Researcher: How does an antibody grip a surface where exposed hydrophobic side chains lie among charged ones? It has to cover the greasy parts without stranding polar groups away from water. That is the problem posed by this site on the S1 RNA-binding domain-containing protein of Streptomyces griseus.

The target sequence is: MPAERTWLGALDVQAGLVTTGQVTKLIPFGAFIRIADGIEGLVHNTQFRDEPVEDPGQIVSEGDEITVRIVEVDLVHRRLALSARNLPQSGKRST

The starting antibody Fv is: VH: EVQLQQSGPELVRPGASMKISCKASGYSSFFAAMNWVKQSHGKNLEWIGLIHIYSGYPSYNQKFKGKATLTVDKSSSTAYMELLSLTSEDSAVYYCARVVFESSDSGDEFYWGQGTTLTVSS VL: QAVVTQESALTTSPGETVTLTCRSSTGAVTTSNWVNWVQEKPDHLFTGLIGGNTDLQPGVPARFSGSLIGDKAALTITGAQTEDEAIYFCALLRGYRYVFGGGTKLTVL

This is the structural model for those sequences.
Amino acid sequence: MPAERTWLGALDVQAGLVTTGQVTKLIPFGAFIRIADGIEGLVHNTQFRDEPVEDPGQIVSEGDEITVRIVEVDLVHRRLALSARNLPQSGKRST
Amino acid sequence: EVQLQQSGPELVRPGASMKISCKASGYSSFFAAMNWVKQSHGKNLEWIGLIHIYSGYPSYNQKFKGKATLTVDKSSSTAYMELLSLTSEDSAVYYCARVVFESSDSGDEFYWGQGTTLTVSS
Amino acid sequence: QAVVTQESALTTSPGETVTLTCRSSTGAVTTSNWVNWVQEKPDHLFTGLIGGNTDLQPGVPARFSGSLIGDKAALTITGAQTEDEAIYFCALLRGYRYVFGGGTKLTVL
Repeated sequence: MPAERTWLGALDVQAGLVTTGQVTKLIPFGAFIRIADGIEGLVHNTQFRDEPVEDPGQIVSEGDEITVRIVEVDLVHRRLALSARNLPQSGKRST
Repeated sequence: EVQLQQSGPELVRPGASMKISCKASGYSSFFAAMNWVKQSHGKNLEWIGLIHIYSGYPSYNQKFKGKATLTVDKSSSTAYMELLSLTSEDSAVYYCARVVFESSDSGDEFYWGQGTTLTVSS
Repeated sequence: QAVVTQESALTTSPGETVTLTCRSSTGAVTTSNWVNWVQEKPDHLFTGLIGGNTDLQPGVPARFSGSLIGDKAALTITGAQTEDEAIYFCALLRGYRYVFGGGTKLTVL
């Protein structure tokens, strides 16, 4: 099994996966999204929608649910790069 | 470990452009950005802007839009700031400062370069 | 635009506890401002000390601590050392941009 499965627990996290997460913190260049307990990534300001945003707080708030795609997994540093571009954000797709 | 090495001091003429480099060693990070800071005459610090290292997308202090251009070359682990249309008011020490966010639960960590002195002779 | 204010100078003695403060013109400093503390020593040697209001950066001596006190951010040095003589800047995250204070010159006599 790849090392990311050990860090990520039972969640099968890999590039291309679409999942939902919760916004945990806003920073100058994006927002942290928790997709599972102990597993988070960053949506950069260019990745919320087709146009870059200058202020992520105008698009999301801490606690919001957001649908994201995993763009890249960094196993060495235990980090995810995420994107919300071209994903339906009004949908509760799993309900 | 993050280590930053900036290009050496510069003496330039008014109206010129110049580019400062900041080579970072250590890991690349989805959660890191390179900040640029101006220190004027002994003390005052001004934030110029930042560039997200993974995406290469810059954000600027409005005061420095049109004056500074931030880029990154991921293959050489080097960030750049180009300053345009230089005047004597641009004479200062310029720093790169890499910010790293380990997680949403931890504080941001700053690692500073050694500074680059720019002198614009009038 | 927010103005970030620090004491211009403070004097302490080796072994004493000293507290530096960081105040914003636009209101109380809160956990959402992500206060950073940075030390400047001669010549232009900048070292990050505290991030996220309270988190000590790796390698920074444990005598340094960050806190929010009332409506201000504070850097406390418990048991000041002569090598702590330096200029200390705070930086606040405002509107998702960093704003620096004017710096505090700490003298240790």

Modeller: Every structure here is predicted, and every verdict on binding is computed from those structures rather than measured. H: and L: mark the binder's heavy and light chains, numbered sequentially along each, and unprefixed residues are the target's. Each mutant is built on and compared with the reference, the best design so far.

Researcher: In CDR-H1, H:Phe31 rests against Phe32, Gly41, Leu42 and Arg79, and H:Ala32 grazes Phe29. In CDR-H3, H:Ser104 hydrogen-bonds to Thr24 and Glu40 and lies against Lys25 and Phe32. How would predicted binding shift with H:F31W/H:A32I/H:S104N?

Modeller: It would likely weaken greatly, so the reference stays. The mutant cannot be placed reliably on the target. All three side chains grow, so crowding is plausible, but none can be singled out.

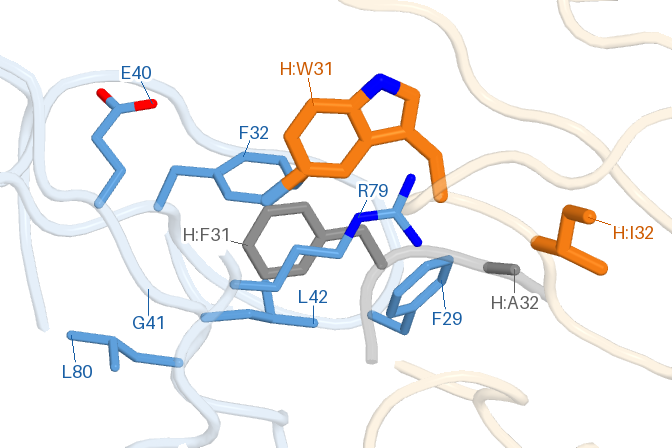
H:F31W and H:A32I near Phe29, Phe32, Leu42 and Arg79, with old side chains gray, new ones orange and target residues blue. In every panel, a dashed line is a polar contact in that particular model; the discussion ignores those that don't recur across predictions.

Researcher: H:Tyr27 touches His77, while H:Phe30 lies across the strand residues Glu72, Asp74, Arg79, Leu80 and Ala81. Does H:Y27F/H:F30R/H:S104Q leave predicted affinity intact?

Modeller: No, computed affinity drops sharply. H:Phe27 makes no lasting contact, H:Arg30 trades broad packing for a salt bridge to Glu72, and H:Phe31 loses Gly41. H:Gln104 still bonds to Glu40 but only rests against Thr24. The salt bridge apparently cannot repay these combined losses.

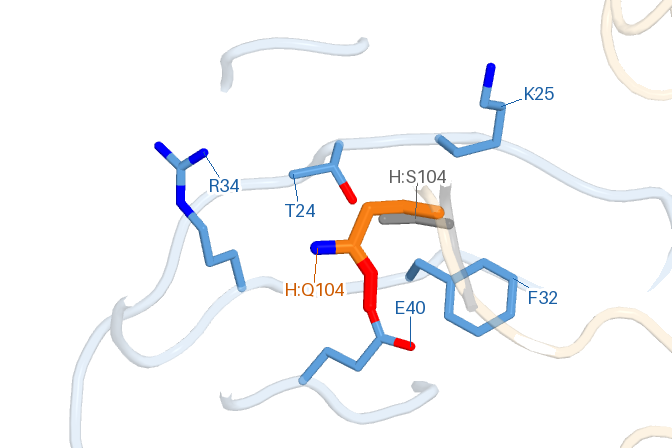
H:S104Q beside Thr24, Phe32 and Glu40.

Researcher: I'm curious whether H:Y27S, removing the ring that touches His77, leaves the target bound more firmly in the prediction.

Modeller: No, it is predicted to bind about as firmly, and ties are not carried forward. Serine only brushes His77, and L:Tyr96 loses Pro56, suggesting that neither contact contributes much.

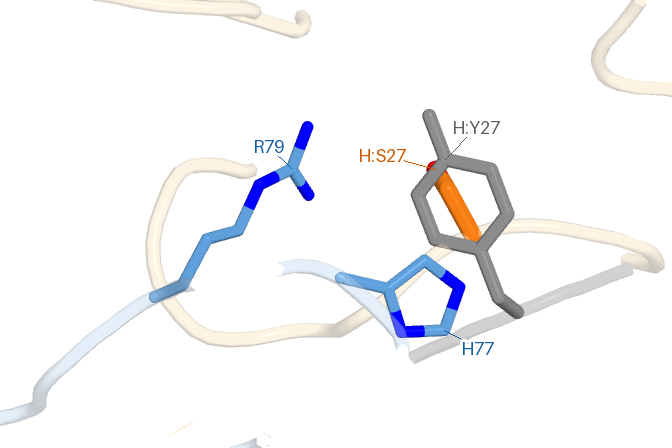
H:Y27S near His77 and Arg79.

Researcher: H:Tyr57 in CDR-H2 covers His44, Thr46 and Pro52, and L:Tyr98 in CDR-L3 skims Pro28. Would H:Y57K/H:S104K/L:Y98S, which also replaces the serine bonded to Glu40, be worth keeping?

Modeller: No, predicted binding declines steeply. No trustworthy pose emerges, so I can only suspect the removal of aromatic surface, the long lysine replacing a compact serine, or both.

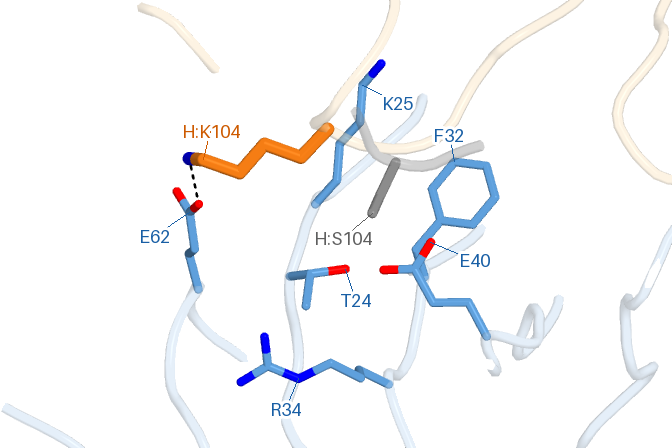
H:S104K near Thr24, Lys25, Arg34 and Glu40.

Researcher: H:Ser103 makes glancing contact with Lys25, Phe32 and Glu40. Does H:S103R compromise modelled binding?

Modeller: No, it is predicted to roughly match the reference. Arginine only skims Phe32 and Glu40, while H:Phe101 gains Pro28. No salt bridge to Glu40 forms, which may be why the charge adds nothing.

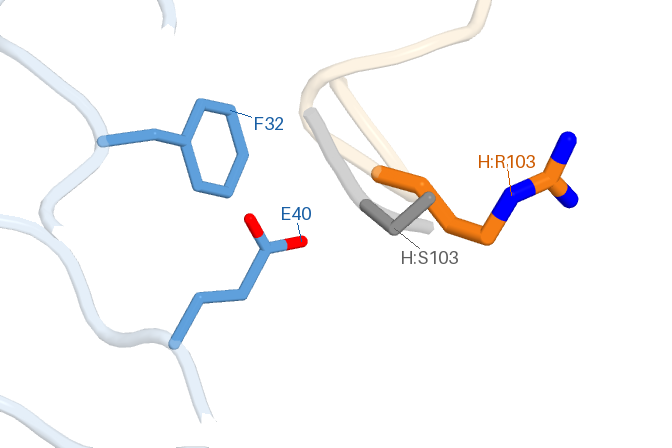
H:S103R beside Phe32 and Glu40.

Researcher: L:Tyr98 hardly reaches Pro28. After L:Y98A alone, is the binder expected to bind more or less avidly?

Modeller: Less avidly, the prediction suggests. Alanine has no consistent target contact, though L:Trp34 picks up Pro28. The contacts explain little here; perhaps the tyrosine supports the surrounding binder loops.

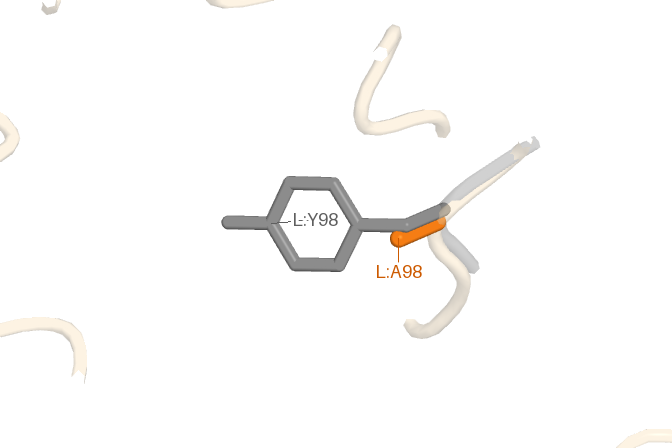
L:Y98A, with the old binder laid onto the new pose and no target residue close enough to draw.

Researcher: H:S103K/H:S104W/L:Y98Q replaces the lightly engaged H:Ser103 and L:Tyr98, plus the serine bonded to Thr24 and Glu40. How would computed binding shift?

Modeller: It would probably weaken severely, and no dependable pose is found. Tryptophan may not fit where serine sat, but losing L:Tyr98 could also contribute, as it is costly in the alanine mutant.

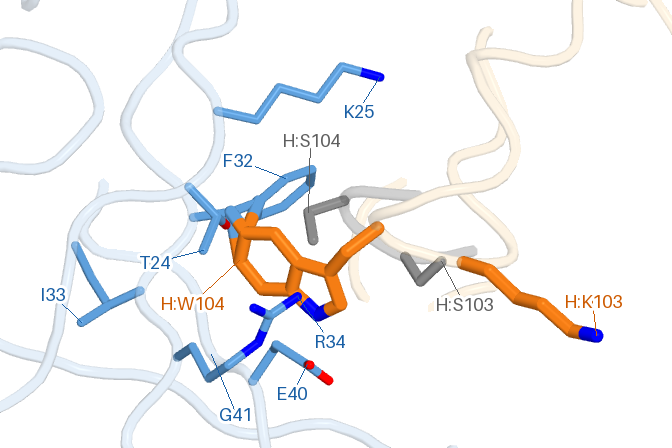
H:S104W and H:S103K near Thr24, Lys25, Phe32 and Glu40.

Researcher: H:Asp105, in CDR-H3, has no persistent partner on the target. Does H:D105N leave expected affinity intact?

Modeller: Yes, predicted affinity is essentially intact. Asparagine is equally unengaged, so the charge seems dispensable. H:Tyr27 loses His77 and L:Tyr96 loses Pro56, without evident cost.

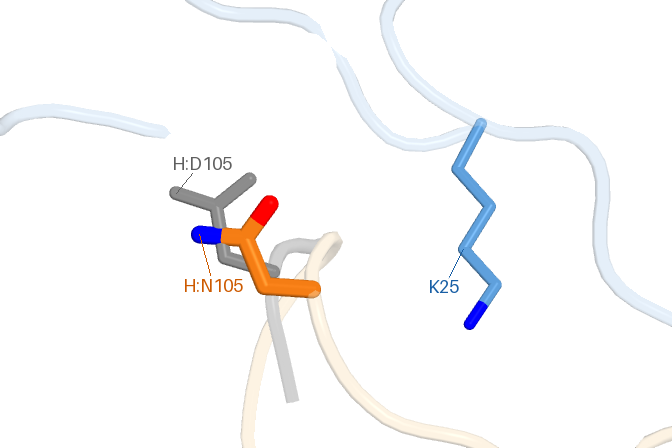
H:D105N near Lys25.

Researcher: H:Ser55 hydrogen-bonds to His44. Does H:F30Y/H:S55L/H:S104L, also changing the ring over Leu80 and the serine at Glu40, hold the target more firmly in the model?

Modeller: No, less firmly, by prediction. H:Tyr30 keeps Ala81 and gains Leu42 but leaves its other partners. H:Leu55 touches His44 and H:Leu104 touches Phe32 and Glu40, both without hydrogen bonds. Lost polar pairing and shifted packing could each be responsible.

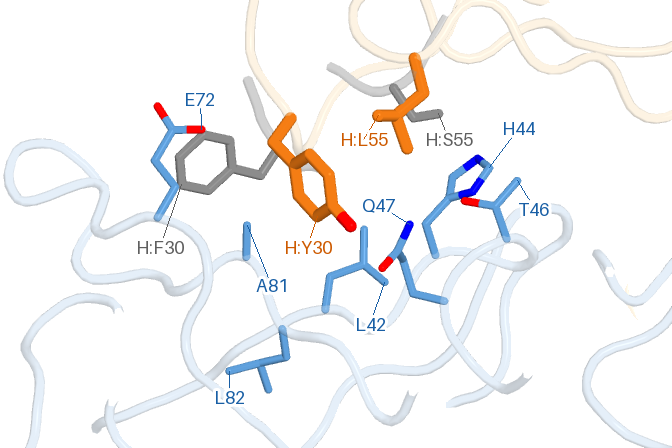
H:F30Y and H:S55L near Leu42, His44, Glu72 and Ala81.

Researcher: H:Phe30 spans Glu72, Asp74 and Arg79 through Ala81. If H:F30M were adopted, would it be worth keeping?

Modeller: Not especially; predicted binding barely changes. Methionine retains those partners except Asp74, and H:Phe101 gains Pro28. A flexible nonpolar chain can apparently stand in for the ring.

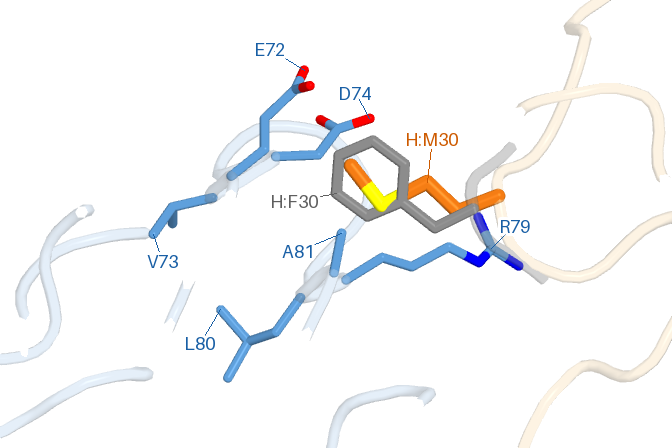
H:F30M beside Glu72, Asp74, Arg79, Leu80 and Ala81.

Researcher: H:Ser106 hydrogen-bonds through its backbone to Lys25. Does H:S106T compromise predicted binding?

Modeller: No, it is computed to be about level with the reference. Threonine keeps no regular contact with the target, so that bond is probably a minor one.

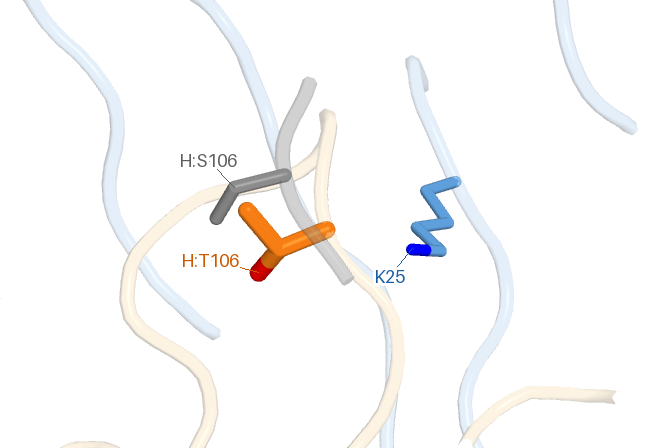
H:S106T near Lys25.

Researcher: After H:D105V, at the aspartate with no firm target contact, is modelled binding more or less avid?

Modeller: Apparently neither; predicted binding looks unchanged. Valine finds no partner either. Acidic, neutral polar and nonpolar residues all serve, as one might expect outside the contact surface.

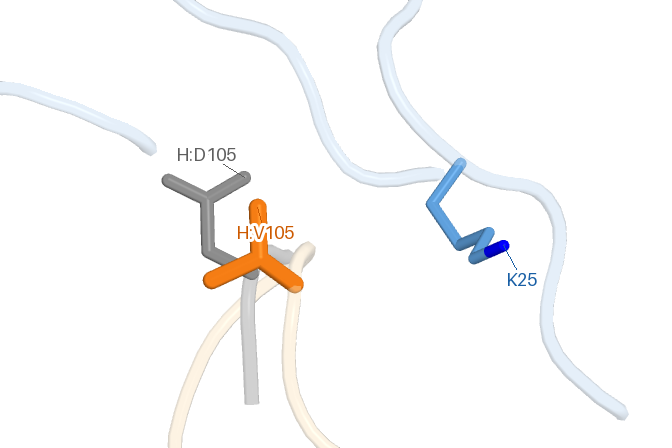
H:D105V near Lys25.

Researcher: L:Leu93 sits against Pro28, H:Ser55 bonds to His44, and H:Ser104 to Thr24 and Glu40. How would predicted binding shift with H:S55D/H:S104G/L:L93Y?

Modeller: It would likely weaken. H:Asp55 bonds to His44 and Thr46, and L:Tyr93 still meets Pro28, but H:Gly104 retains only the backbone bond to Glu40. Losing that serine's contacts and loosening the loop is a plausible cause, though it is not isolated.

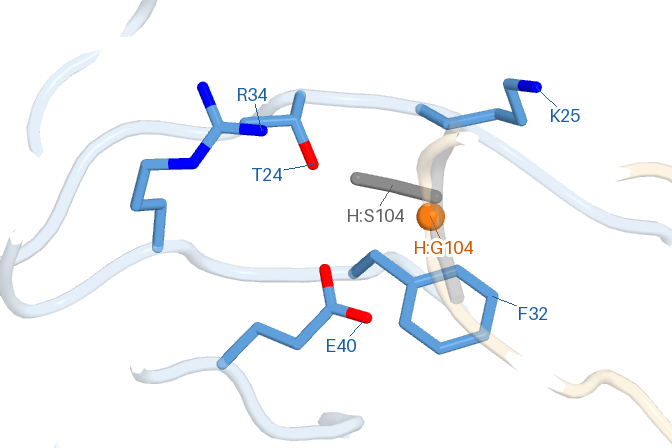
H:S104G beside Thr24, Lys25, Phe32 and Glu40.

Researcher: L:Tyr96 covers Leu26, Ile27, Pro28, Asp55 and Pro56. H:Phe31 sits among Phe32, Gly41, Leu42 and Arg79, and H:Ser55 at His44. I'd like to know whether H:F31Y/H:S55F/L:Y96M is expected to hold the target more firmly.

Modeller: Yes, more firmly in the prediction, and this mutant becomes the reference. H:Tyr31 keeps the ring's packing and adds hydrogen bonds to the backbone of Glu40 and Leu80. H:Phe55 lies against His44 and Gln47, and L:Met96 keeps the old partners except Pro56. H:Phe101 gains Lys25, while H:Ser104 loses its Thr24 bond. A hydroxyl satisfying backbone groups is an attractive explanation, but the credit belongs to the set.

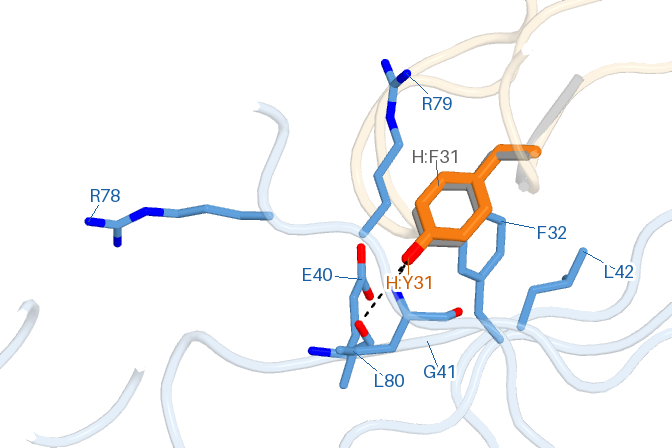
H:F31Y among Phe32, Glu40, Leu42, Arg79 and Leu80.

Researcher: H:Phe101 now covers Lys25, Ile27, Phe29 and Phe32, while H:Phe30 and H:Tyr31 both meet Arg79 and Leu80. Does H:F30W/H:Y31E/H:F101W leave computed affinity intact?

Modeller: No, predicted affinity falls a long way. Both tryptophans keep broad contact. H:Glu31 forms a salt bridge with Arg79 but gives up Gly41, Leu42 and the backbone bonds. H:Leu50 also loses Phe29, and L:Met96 loses Ile27. A carboxylate may be costly in this partly hydrophobic spot, and the larger rings may displace their neighbours.

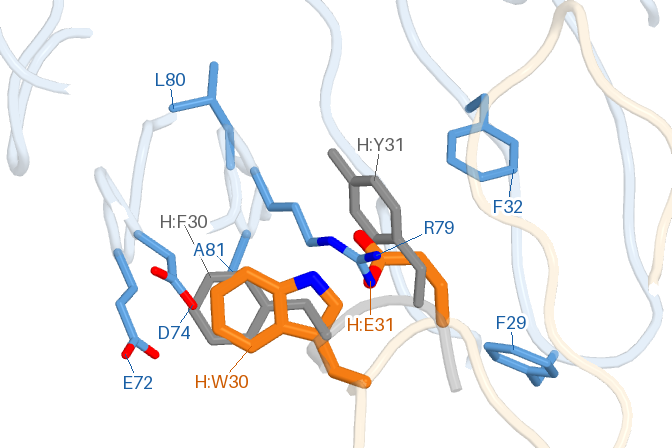
H:F30W and H:Y31E near Phe32, Glu72, Arg79 and Leu80.

Researcher: H:Glu102, in CDR-H3, forms a salt bridge with Arg79. I wonder whether H:E102L leaves the modelled target bound more firmly.

Modeller: Yes, it is predicted to be bound more firmly, and the substitution joins the reference. Leucine itself only grazes Phe32 and Arg79. Elsewhere H:Phe101 gains Pro28, H:Ser104 regains its Thr24 bond, and L:Ser32 bonds to Glu62. In exchange, H:Phe30 loses Asp74, H:Tyr31 its Glu40 bond, and H:Tyr54 its packing against Glu72. Perhaps the salt bridge does not repay the cost of taking water from glutamate, or leucine lets the loop settle better.

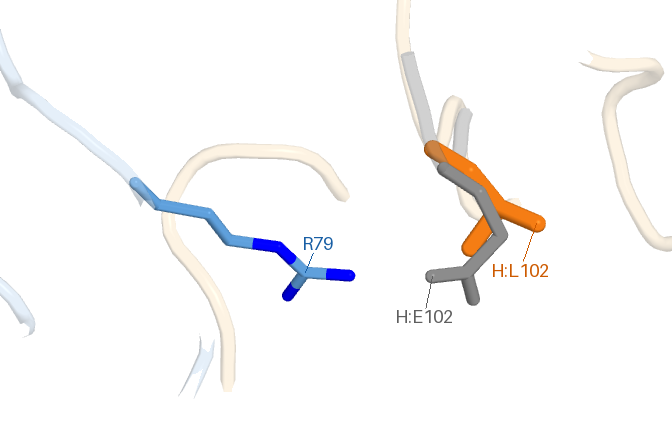
H:E102L beside Arg79.

Researcher: H:Tyr27 now bonds to Asp74 as well as touching His77, H:Ser104 bonds to Thr24 and Glu40, and L:Thr31 in CDR-L1 brushes Lys25. Would H:Y27E/H:S104H/L:T31Q be worth keeping?

Modeller: No, computed binding declines. H:Glu27 pairs with Arg79, H:His104 bonds to Glu40 but only touches Thr24, and L:Gln31 is unengaged. The H:Lys65 salt bridge to Glu54, the L:Ser32 bond to Glu62 and the H:Leu50 contact with Pro28 disappear, while packing grows around Val71, Val73 and Asp74. The binder may be tilting unfavorably.

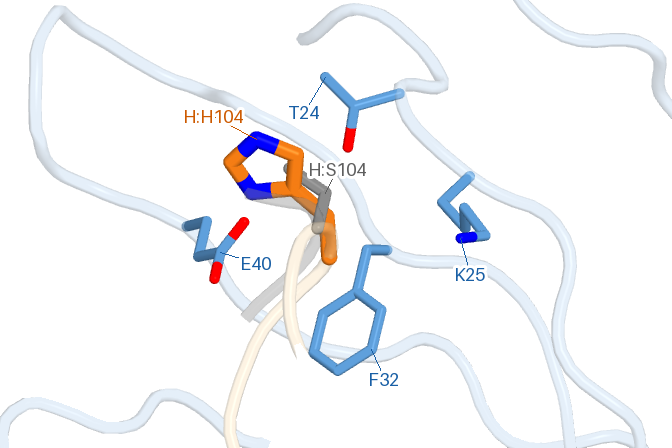
H:S104H beside Thr24, Lys25, Phe32 and Glu40.

Researcher: In this reference, L:Tyr98 rests against Pro28. Does L:Y98F compromise predicted binding?

Modeller: Yes, it is expected to, so tyrosine stays. Phenylalanine only skims Pro28, the H:Tyr27 bond to Asp74 and the L:Ser32 bond to Glu62 vanish, and L:Met96 loses Leu26. The hydroxyl has no evident bonding partner on the target, so it may help organize the binder, which would also fit the alanine result.

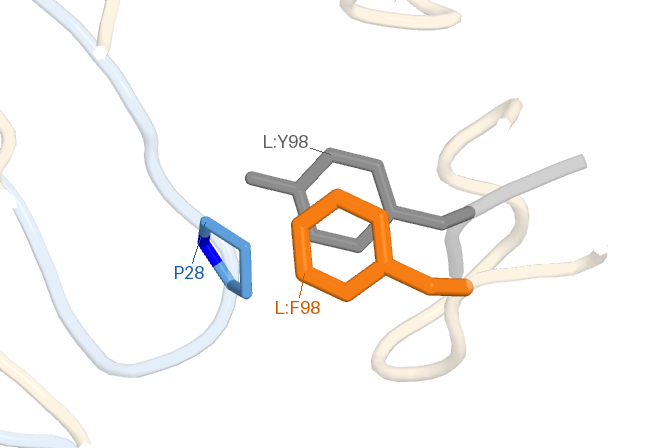
L:Y98F beside Pro28.

Researcher: Which design comes out best overall?

Modeller: The one carrying H:F31Y/H:S55F/H:E102L/L:Y96M. It is predicted to bind better than the start, with moderate confidence in its interface.

Its sequence is: VH: EVQLQQSGPELVRPGASMKISCKASGYSSFYAAMNWVKQSHGKNLEWIGLIHIYFGYPSYNQKFKGKATLTVDKSSSTAYMELLSLTSEDSAVYYCARVVFLSSDSGDEFYWGQGTTLTVSS VL: QAVVTQESALTTSPGETVTLTCRSSTGAVTTSNWVNWVQEKPDHLFTGLIGGNTDLQPGVPARFSGSLIGDKAALTITGAQTEDEAIYFCALLRGMRYVFGGGTKLTVL

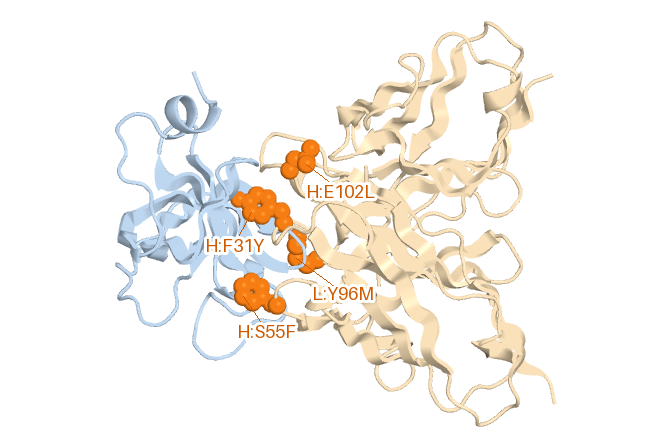
The whole final complex, with the target pale blue, the binder pale orange and side chains that differ from the start as orange spheres.

Researcher: So what does this target want from a binder?

Modeller: The predictions favor nonpolar cover over Leu26 through Phe29 and Phe32, supplied by H:Phe101, H:Leu50, L:Trp34, L:Leu93 and L:Met96. Over Arg79 through Ala81, phenylalanine or methionine suits H:30. They favor H:Tyr31, which both packs and bonds to backbone, together with H:Phe55 against His44 and L:Met96. They also prefer leucine to glutamate at H:102, and tyrosine to phenylalanine or alanine at L:98.

Small, polar H:Ser104 looks worth keeping beside Thr24 and Glu40: every mutant replacing it fares worse, though always with other substitutions present. The single changes at H:27, H:103, H:105 and H:106 make little difference. The predictions argue against trading packing for charge, since every mutant whose new side chain forms a salt bridge to Glu72 or Arg79 is expected to bind more weakly.